Antibody Fv variants against an ArsR family transcriptional regulator

The target is an ArsR family transcriptional regulator, or a domain of one: MNFKELTRNDMRLAMLRSIQDDGYALNESVLQSVLKLYGHNVSRDQVRTQIRWLEEQGLVSVEDVSGILVAKLTGRGVDVANGSAVVDGVKRPRPRG

The starting antibody Fv, numbered sequentially along its heavy (H:) and light (L:) chains, is: VH: QVQLVQSGAEVKKPGASVKVSCKAFGYNFTLYYIHWVRQAPGQGLEWVGWIDPNDGDTRYAQKFQGRVTMTRDTSISTAYMELSRLRSDDTAVYYCARFDLINQIFGFDYWGQGTMVTVSS VL: DIQMTQSPSSVSASVGDRVTIACQASQSIKDDLNWYQQRPGKAPQLLIYKATNLYSGVPSRFSGSGSGTDFTLTINSLQPEDFATYYCQQTKGASTTFGGGTKLEIK

Backbone model:
């Protein structure tokens, strides 16, 4: 796994955990801000692409509200965020930390 | 208390530009999109576009593409809408409104008081 | 753009009456439909969001119903302060659009 793949997989986990921590739904703008705070310098389009990828994996459901994506965590998405399930392309969370 | 306060009425000639301000109070300005909606006298509501104060991203209704510019200054919690090449049918009250995606409302929960823009020759 | 057709354009009714206002979308918008009240000379105010949810502070005589393409706002016991214009709004499309409005006149 190369550095780009490791960085991407870490970002996807951060997205899932951020959605979980904030009432199980976040819009693309808040997700972009959160990712930047954790060192992922991503464009709006990159965030939208990752939201759609997570939707394709069944980890989030997506509502498009006036052209703004809102990602809502699924039960499977909760399991992946907690480490109870594994999905290729998402970093496994560290135990206790 | 959430409040949006807009700049005062404007009278313009055709071909001029106008810039309306909308200052936000009582909430985190960067977390909520600001939309602009206009209403010509005796007419209905017409969406102009939105700005995301977080990064300045915008979307405009096709009708206004190329004539409208939305900006913001996060240091003073203020959004702006500039409409150029004004014509008489741009005469309207221009509202800013907060779009609530945070509390899962997906609607305009707070509106500015409106700014009358009159375009007359 | 998704077109919103609102009917009737105006209605006259008496205090205590039940009034219904219809809104139709040109394609399915699921439940992405809001209702606003605009009193003369004032900014619009949110009444109903996501087709059926009553916004905080709105009297329970207001209700919304429908999904897909056909939506209804109902006022079950019309009060003098309900004299206003009502707008529906769709939020599903990339551009949000409003219905043409319904002016409610109190007899």
């Amino acid at each position: 796994m190369n550095f780009k793949e490791l960085t991407r997989n870490d970002m996807r986990l951060a997205m899932l955990r951020s959605i979980q921590d904030d009432g199980y739904a976040l819009n693309e703008s808040v997700l972009q801000s959160v990712l930047k705070l954790y060192g992922h310098n991503v464009s709006r389009d990159q965030v939208r692409t990752q939201i759609r990828w997570l939707e394709e994996q069944g980890l989030v459901s997506v509502e498009d509200v006036s052209g703004i994506l809102v990602a809502k965590l699924t039960g499977r998405g909760v399991d992946v965020a907690n480490g109870s399930a594994v999905v290729d392309g998402v970093k496994r969370p560290r135990p206790r930390g | 208390q959430v409040q949006l306060v807009q700049s005062g009425a404007e009278v313009k000639k055709p071909g001029a530009s106008v810039k309306v301000s909308c200052k936000a109070f009582g909430y985190n300005f960067t977390l909520y999109y600001i939309h602009w909606v206009r209403q010509a006298p005796g007419q209905g509501l017409e969406w102009v576009g939105w700005i995301d104060p977080n990064d300045g991203d915008t979307r405009y209704a096709q009708k206004f593409q190329g004539r409208v510019t939305m900006t913001r200054d996060t240091s003073i919690s203020t959004a702006y809408m500039e409409l150029s090449r004004l014509r008489s049918d741009d005469t309207a009250v221009y509202y800013c409104a907060r779009f609530d995606l945070i509390n899962q409302i997906f609607g305009f929960d707070y509106w500015g008081q409106g700014t009358m823009v009159t375009v007359s020759s | 753009d998704i077109q919103m057709t609102q009917s009737p354009s105006s209605v006259s009714a008496s205090v205590g009456d039940r009034v219904t206002i219809a809104c139709q979308a040109s394609q399915s918008i699921k439940d992405d439909l809001n209702w606003y009240q605009q009193r003369p000379g004032k900014a619009p105010q949110l009444l109903i969001y996501k087709a059926t949810n009553l916004y905080s502070g709105v009297p329970s005589r207001f209700s919304g119903s429908g999904s897909g393409t056909d939506f209804t706002l109902t006022i079950n016991s019309l009060q003098p302060e309900d004299f206003a214009t009502y707008y529906c709004q769709q939020t599903k499309g990339a551009s949000t659009t409003f219905g043409g409005g319904t002016k409610l006149e109190i007899k």

Every structure and binding outcome here is predicted, and none has been measured.

The first variant makes the swap H:D52S, and predicted affinity decreases relative to the starting design, which serves as the reference until a variant outperforms it. In CDR-H2, H:Asp52 hydrogen-bonds to target Ser29 and forms a salt bridge with target Arg44. The serine variant cannot be placed reliably on the target, but loss of the negative charge is a plausible cost.

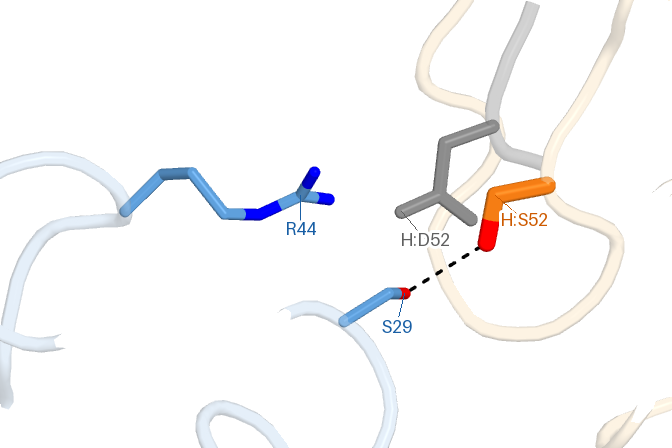
H:D52S beside target Ser29 and Arg44, with the old side chain gray, the new one orange and target residues blue. Each close-up shows one of several predicted models, with close polar atoms joined by dashes; the text follows the consensus of the predictions, so the two can differ.

With H:L31F, predicted affinity decreases sharply. H:Leu31, in CDR-H1, only grazes target Val30, and the phenylalanine variant has no dependable binding geometry. So marginal a contact does not explain so large a loss.

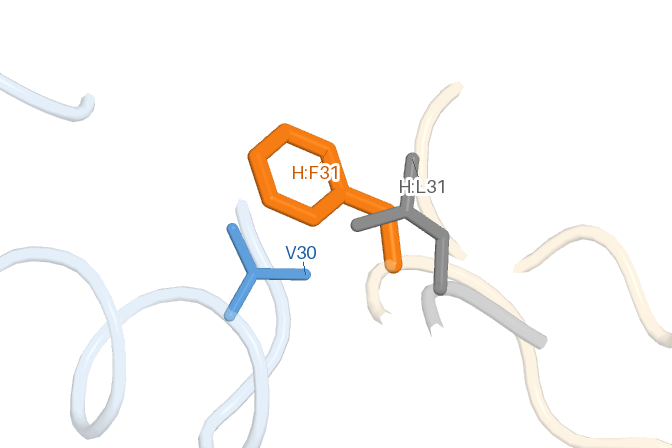
H:L31F next to target Val30.

The swap H:D55N is computed to be highly unfavorable. H:Asp55 also makes a salt bridge from CDR-H2 to target Arg44. Asparagine is nearly the same shape but neutral, and it yields no well-defined complex, which suggests that the charge itself matters here.

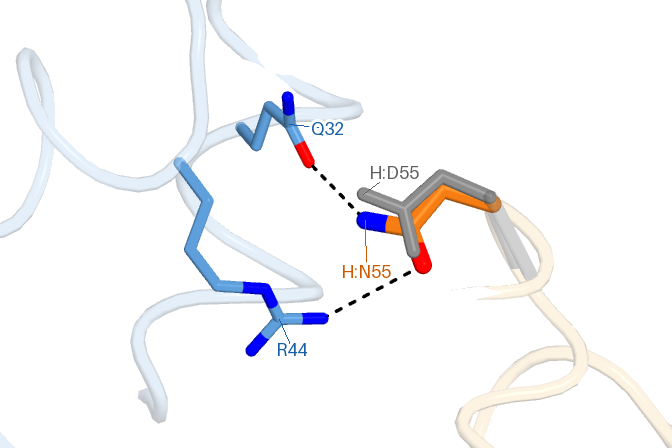
H:D55N with target Gln32 and Arg44.

A variant carrying H:N54Y is expected to be a much weaker binder. H:Asn54, in the same loop, hydrogen-bonds to the backbone and side chain of target Ser29 and to target Ser33. The new contacts are uncertain, but a long aromatic side chain probably cannot reproduce the fit of a compact amide against this helix.

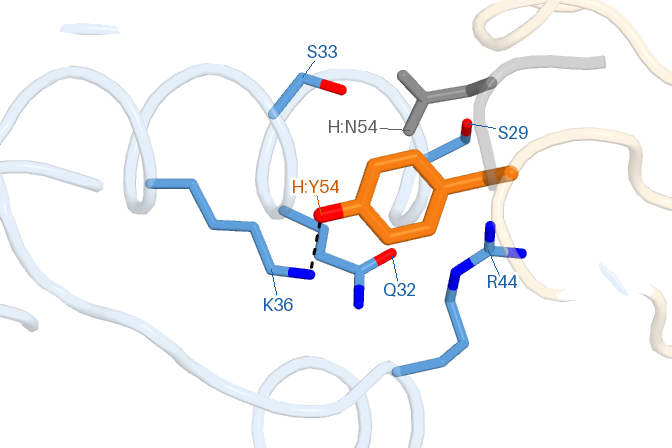
H:N54Y among target Ser29, Gln32, Ser33, Lys36 and Arg44.

H:W50Y leaves predicted affinity about the same, and the reference stands. H:Trp50 in CDR-H2 rests against target Ile68 and hydrogen-bonds to the backbone of target Ser66. Tyrosine keeps the packing but loses that bond, and the backbone bond between L:Gly93 and target Ser66 also disappears. An aromatic ring against the isoleucine may supply most of what this position needs.

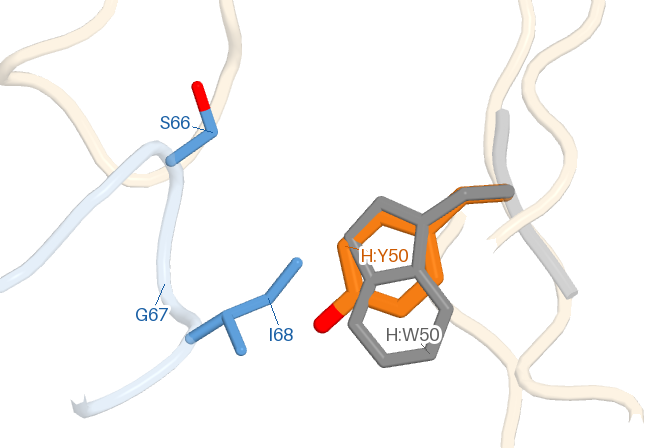
H:W50Y alongside target Ser66, Gly67 and Ile68.

The H:D52E variant underperforms in silico by a wide margin. Glutamate retains the charge that H:Asp52 presents to target Ser29 and Arg44, yet no reliable complex emerges. Since both a small neutral residue and a longer acid do worse, the position appears to need aspartate's combination of charge and reach.

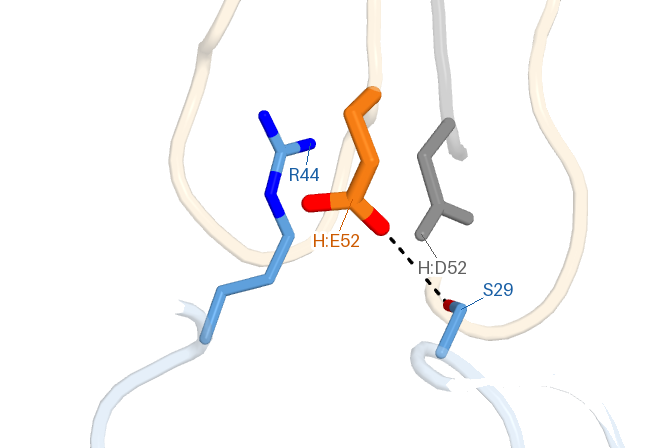
H:D52E near target Ser29 and Arg44.

With H:F106Y in CDR-H3, predicted affinity increases, and this variant becomes the reference. H:Phe106 lies against target Glu63, Val65 and Val70. Tyrosine keeps the contacts with target Glu63 and Val65, gives up Val70, and adds hydrogen bonds to target Glu63 and Lys72. The hydroxyl seems to suit a spot where a hydrophobic patch meets charged side chains.

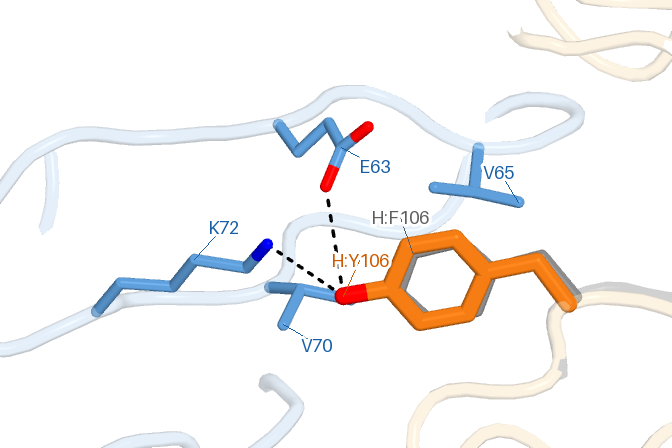
H:F106Y with target Glu63, Val65, Val70 and Lys72.

The pair H:F99L and L:A94S is computed to be favorable, and both swaps join the reference. In CDR-H3, H:Phe99 contacts target Val65 and Ile68, whereas leucine reaches only the valine. Position L:94 in CDR-L3 just brushes target Ser66 and Gly67 with either residue. Nearby, H:Leu101 gains contact with target Val70, while H:Tyr106 loses its hydrogen bond to target Glu63 and its packing against target Val65. The smaller leucine may let CDR-H3 settle differently, but neither swap is tested alone, so neither can take the credit.

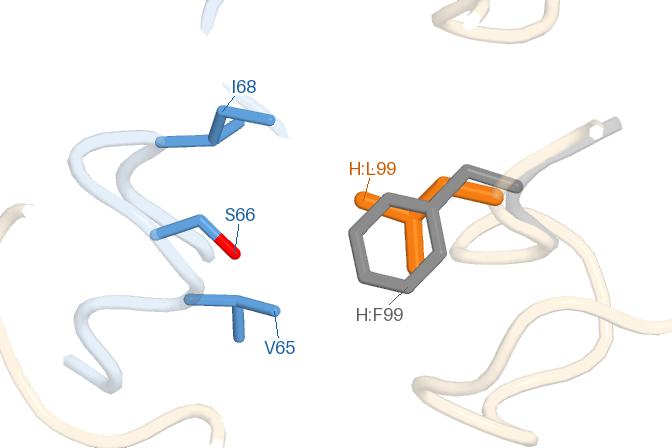
H:F99L beside target Val65, Ser66 and Ile68.

Combining H:L101Y with L:S95L makes predicted affinity decrease steeply. H:Leu101 in CDR-H3 nestles among target Asn27, Val65, Ile68 and Val70, while L:Ser95 in CDR-L3 hardly meets target Ser66. The variant has no trustworthy placement. Tyrosine may be too large for the leucine's niche, although the light-chain swap could also contribute.

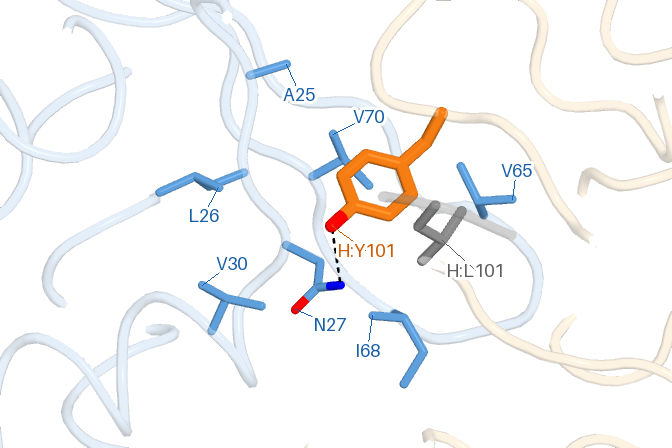
H:L101Y amid target residues including Asn27, Val65, Ile68 and Val70.

L:T91W is computed to be roughly neutral and is not carried forward. L:Thr91 in CDR-L3 makes a backbone-to-backbone hydrogen bond with target Ser66. Tryptophan preserves it and adds packing against target Val65, while L:Lys50 comes close to the similarly charged target Lys72. The gain and the repulsion may cancel, or the side chain may matter little where the backbone does the bonding.

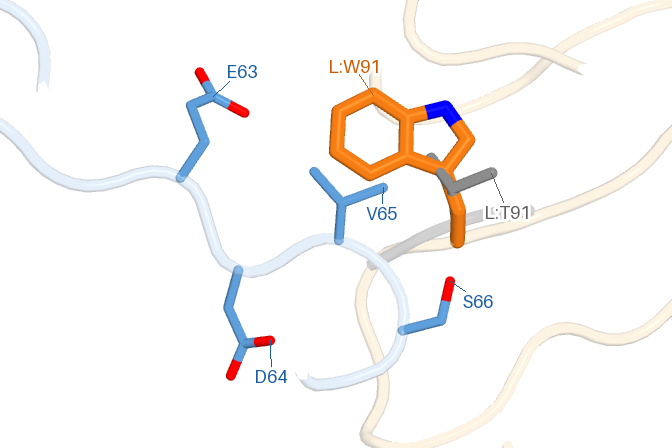
L:T91W along target Glu63, Asp64, Val65 and Ser66.

The L:D32S variant outperforms the reference in silico and replaces it. L:Asp32 in CDR-L1 holds a negative charge near target Glu63, whereas serine is neutral and makes only a glancing contact there. Relief of repulsion is the likely reason, even though like charges now lie close together elsewhere: L:Asp31 by target Glu63, and L:Lys50 by target Lys72.

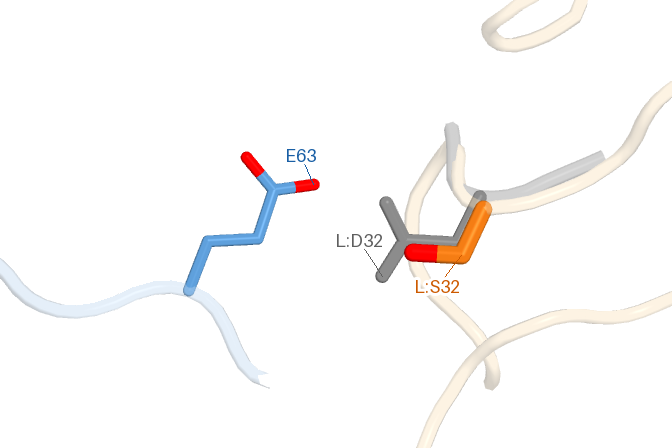
L:D32S next to target Glu63.

After H:Y106F, predicted affinity is essentially unchanged, so tyrosine stays. In the current reference, H:Tyr106 sits against target Glu63, Val65 and Lys72 and hydrogen-bonds to the lysine. Phenylalanine exchanges the lysine contacts for packing with target Val70. The hydroxyl's earlier advantage thus seems to depend on its surroundings, perhaps because its bond to target Glu63 is already gone.

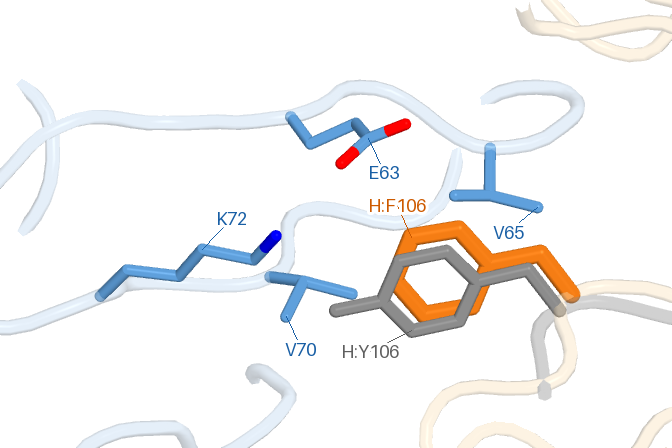
H:Y106F with target Glu63, Val65, Val70 and Lys72.

The variant with H:Y33V and H:W50A is expected to be a weaker binder. H:Tyr33 in CDR-H1 leans on target Ser29 and Ile68 and hydrogen-bonds to target Arg44, and valine retains only the isoleucine contact. Alanine at H:50 loses the tryptophan's hold on target Ser66 and Ile68, although H:Arg59 picks up a hydrogen bond to that serine's backbone. Removing both rings probably leaves this surface poorly covered, but their separate costs are unknown.

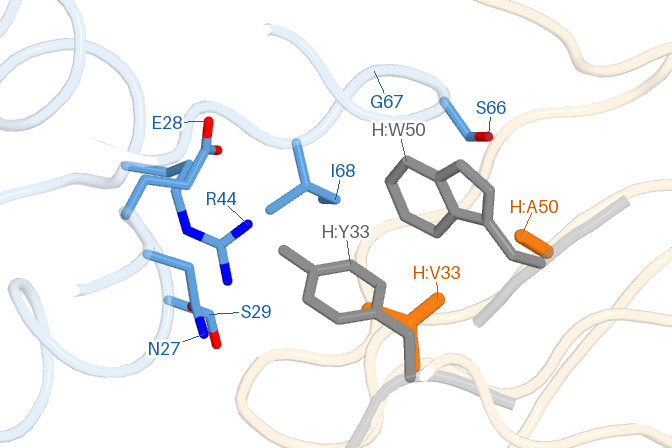
H:Y33V and H:W50A facing target residues including Ser29, Arg44, Ser66 and Ile68.

L:G93I is computed to be strongly unfavorable. In the reference, the backbone of L:Gly93 in CDR-L3 hydrogen-bonds to the backbone of target Ser66 and Gly67. Isoleucine loses this pairing and only skims those residues. Glycine can adopt conformations that a bulky, beta-branched residue cannot, which may be what lets the loops approach so closely.

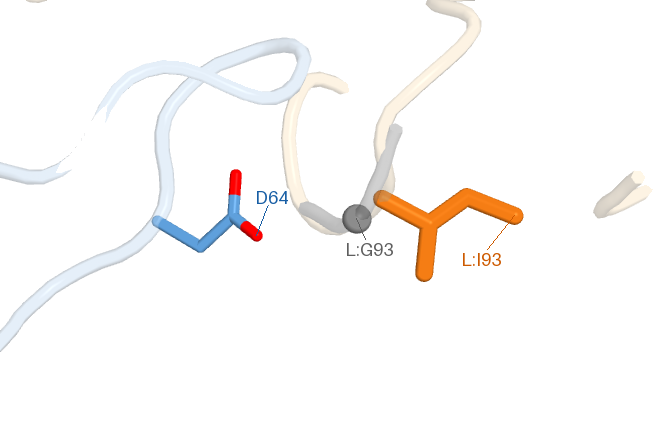
L:G93I near target Asp64.

Predicted affinity decreases greatly with H:L101P. H:Leu101 fills the space among target Asn27, Val65, Ile68 and Val70, and the proline variant gives no clear bound arrangement. Proline has less reach and restricts the backbone, so it could disturb both the packing and the shape of CDR-H3. Together with the earlier tyrosine-containing pair, this suggests a site well matched to leucine.

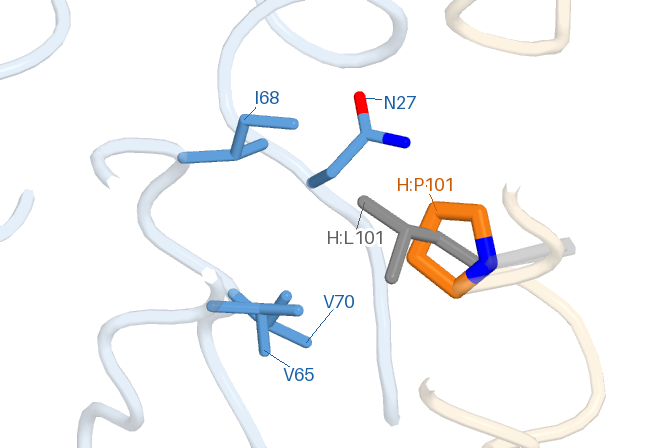
H:L101P among target Asn27, Val65, Ile68 and Val70.

Together, H:W50V and H:Q104Y underperform in silico. Valine makes no lasting contact where H:Trp50 engages target Ser66 and Ile68. H:Gln104 in CDR-H3 scarcely reaches target Gly23 and Ala25, whereas tyrosine presses against the alanine and hydrogen-bonds to its backbone. Meanwhile, H:Leu101 loses target Val70, and H:Tyr106 loses its bond and packing with target Lys72. The missing ring at H:50 is a reasonable suspect, given the other variants there, but the new tyrosine may also shift CDR-H3.

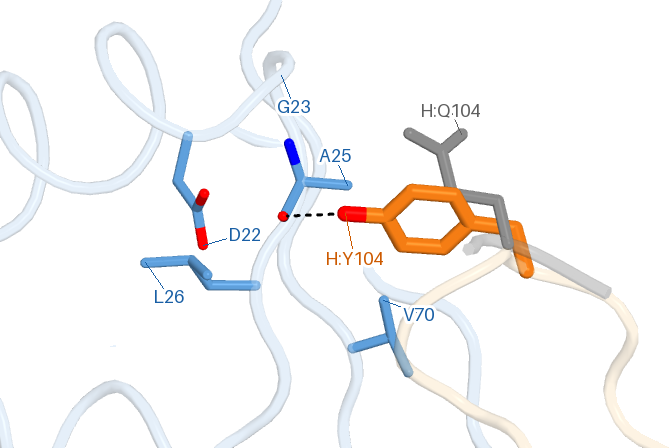
H:Q104Y with target Asp22, Gly23, Ala25, Leu26 and Val70.

The H:Q104G variant performs about as well as the reference in silico and is not adopted. Glycine gives up the faint contacts of H:Gln104 with target Gly23 and Ala25, and H:Tyr106 loses its hydrogen bond to target Lys72. Neither the glutamine side chain nor that bond appears essential.

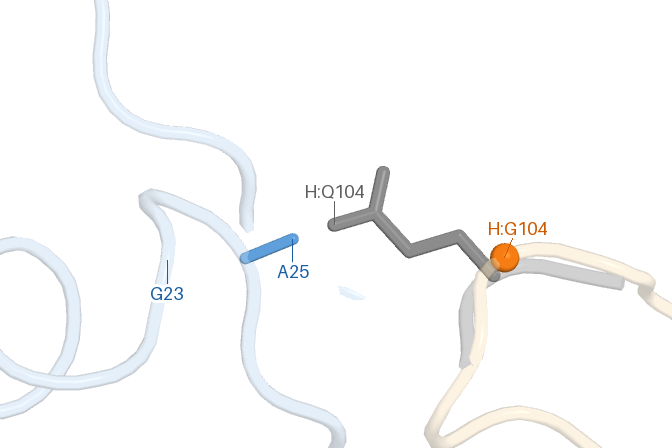
H:Q104G beside target Gly23 and Ala25.

The best design overall carries H:F99L, H:F106Y, L:D32S and L:A94S. It is expected to be a much stronger binder than the starting design, and its interface is predicted with confidence.

Its sequence is: VH: QVQLVQSGAEVKKPGASVKVSCKAFGYNFTLYYIHWVRQAPGQGLEWVGWIDPNDGDTRYAQKFQGRVTMTRDTSISTAYMELSRLRSDDTAVYYCARLDLINQIYGFDYWGQGTMVTVSS VL: DIQMTQSPSSVSASVGDRVTIACQASQSIKDSLNWYQQRPGKAPQLLIYKATNLYSGVPSRFSGSGSGTDFTLTINSLQPEDFATYYCQQTKGSSTTFGGGTKLEIK

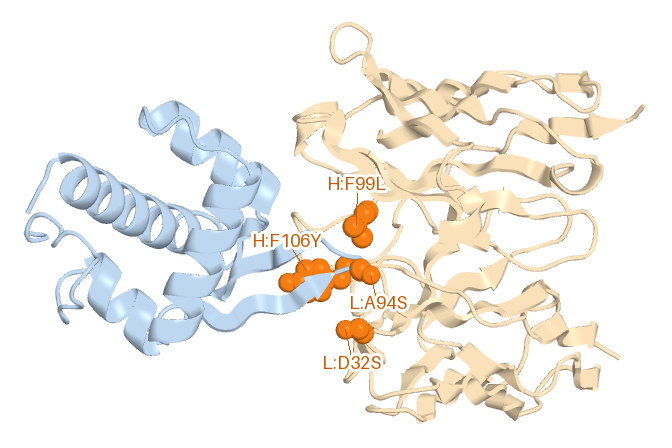
The whole final complex, with the target pale blue, the binder pale orange and the side chains that differ from the start shown as orange spheres.

Against the helical surface around target Ser29, Ser33 and Arg44, the predictions favor short polar side chains in CDR-H2: aspartate at H:52 and H:55, and asparagine at H:54. Against the hydrophobic patch of target Val65, Ile68 and Val70, they favor leucine at H:101, bordered by aromatic rings. Tryptophan or tyrosine serves at H:50, and tyrosine or phenylalanine at H:106 once the other retained swaps are present. The support for H:Tyr33, H:Leu99 and L:Ser94 comes only from paired swaps. On the light chain, the predictions favor glycine at L:93 for backbone pairing with target Ser66 and Gly67, and a small neutral residue such as serine at L:32 beside target Glu63.

They disfavor neutralizing H:Asp52 or H:Asp55, lengthening H:Asp52, adding bulk at H:31, H:54 or L:93, and placing proline at H:101 or aspartate at L:32. Small aliphatic residues at H:50 and tyrosine at H:101 also warrant caution, as each appears in a pair with lower predicted affinity. Tryptophan at L:91 and glycine at H:104 are tolerated but bring no computed gain.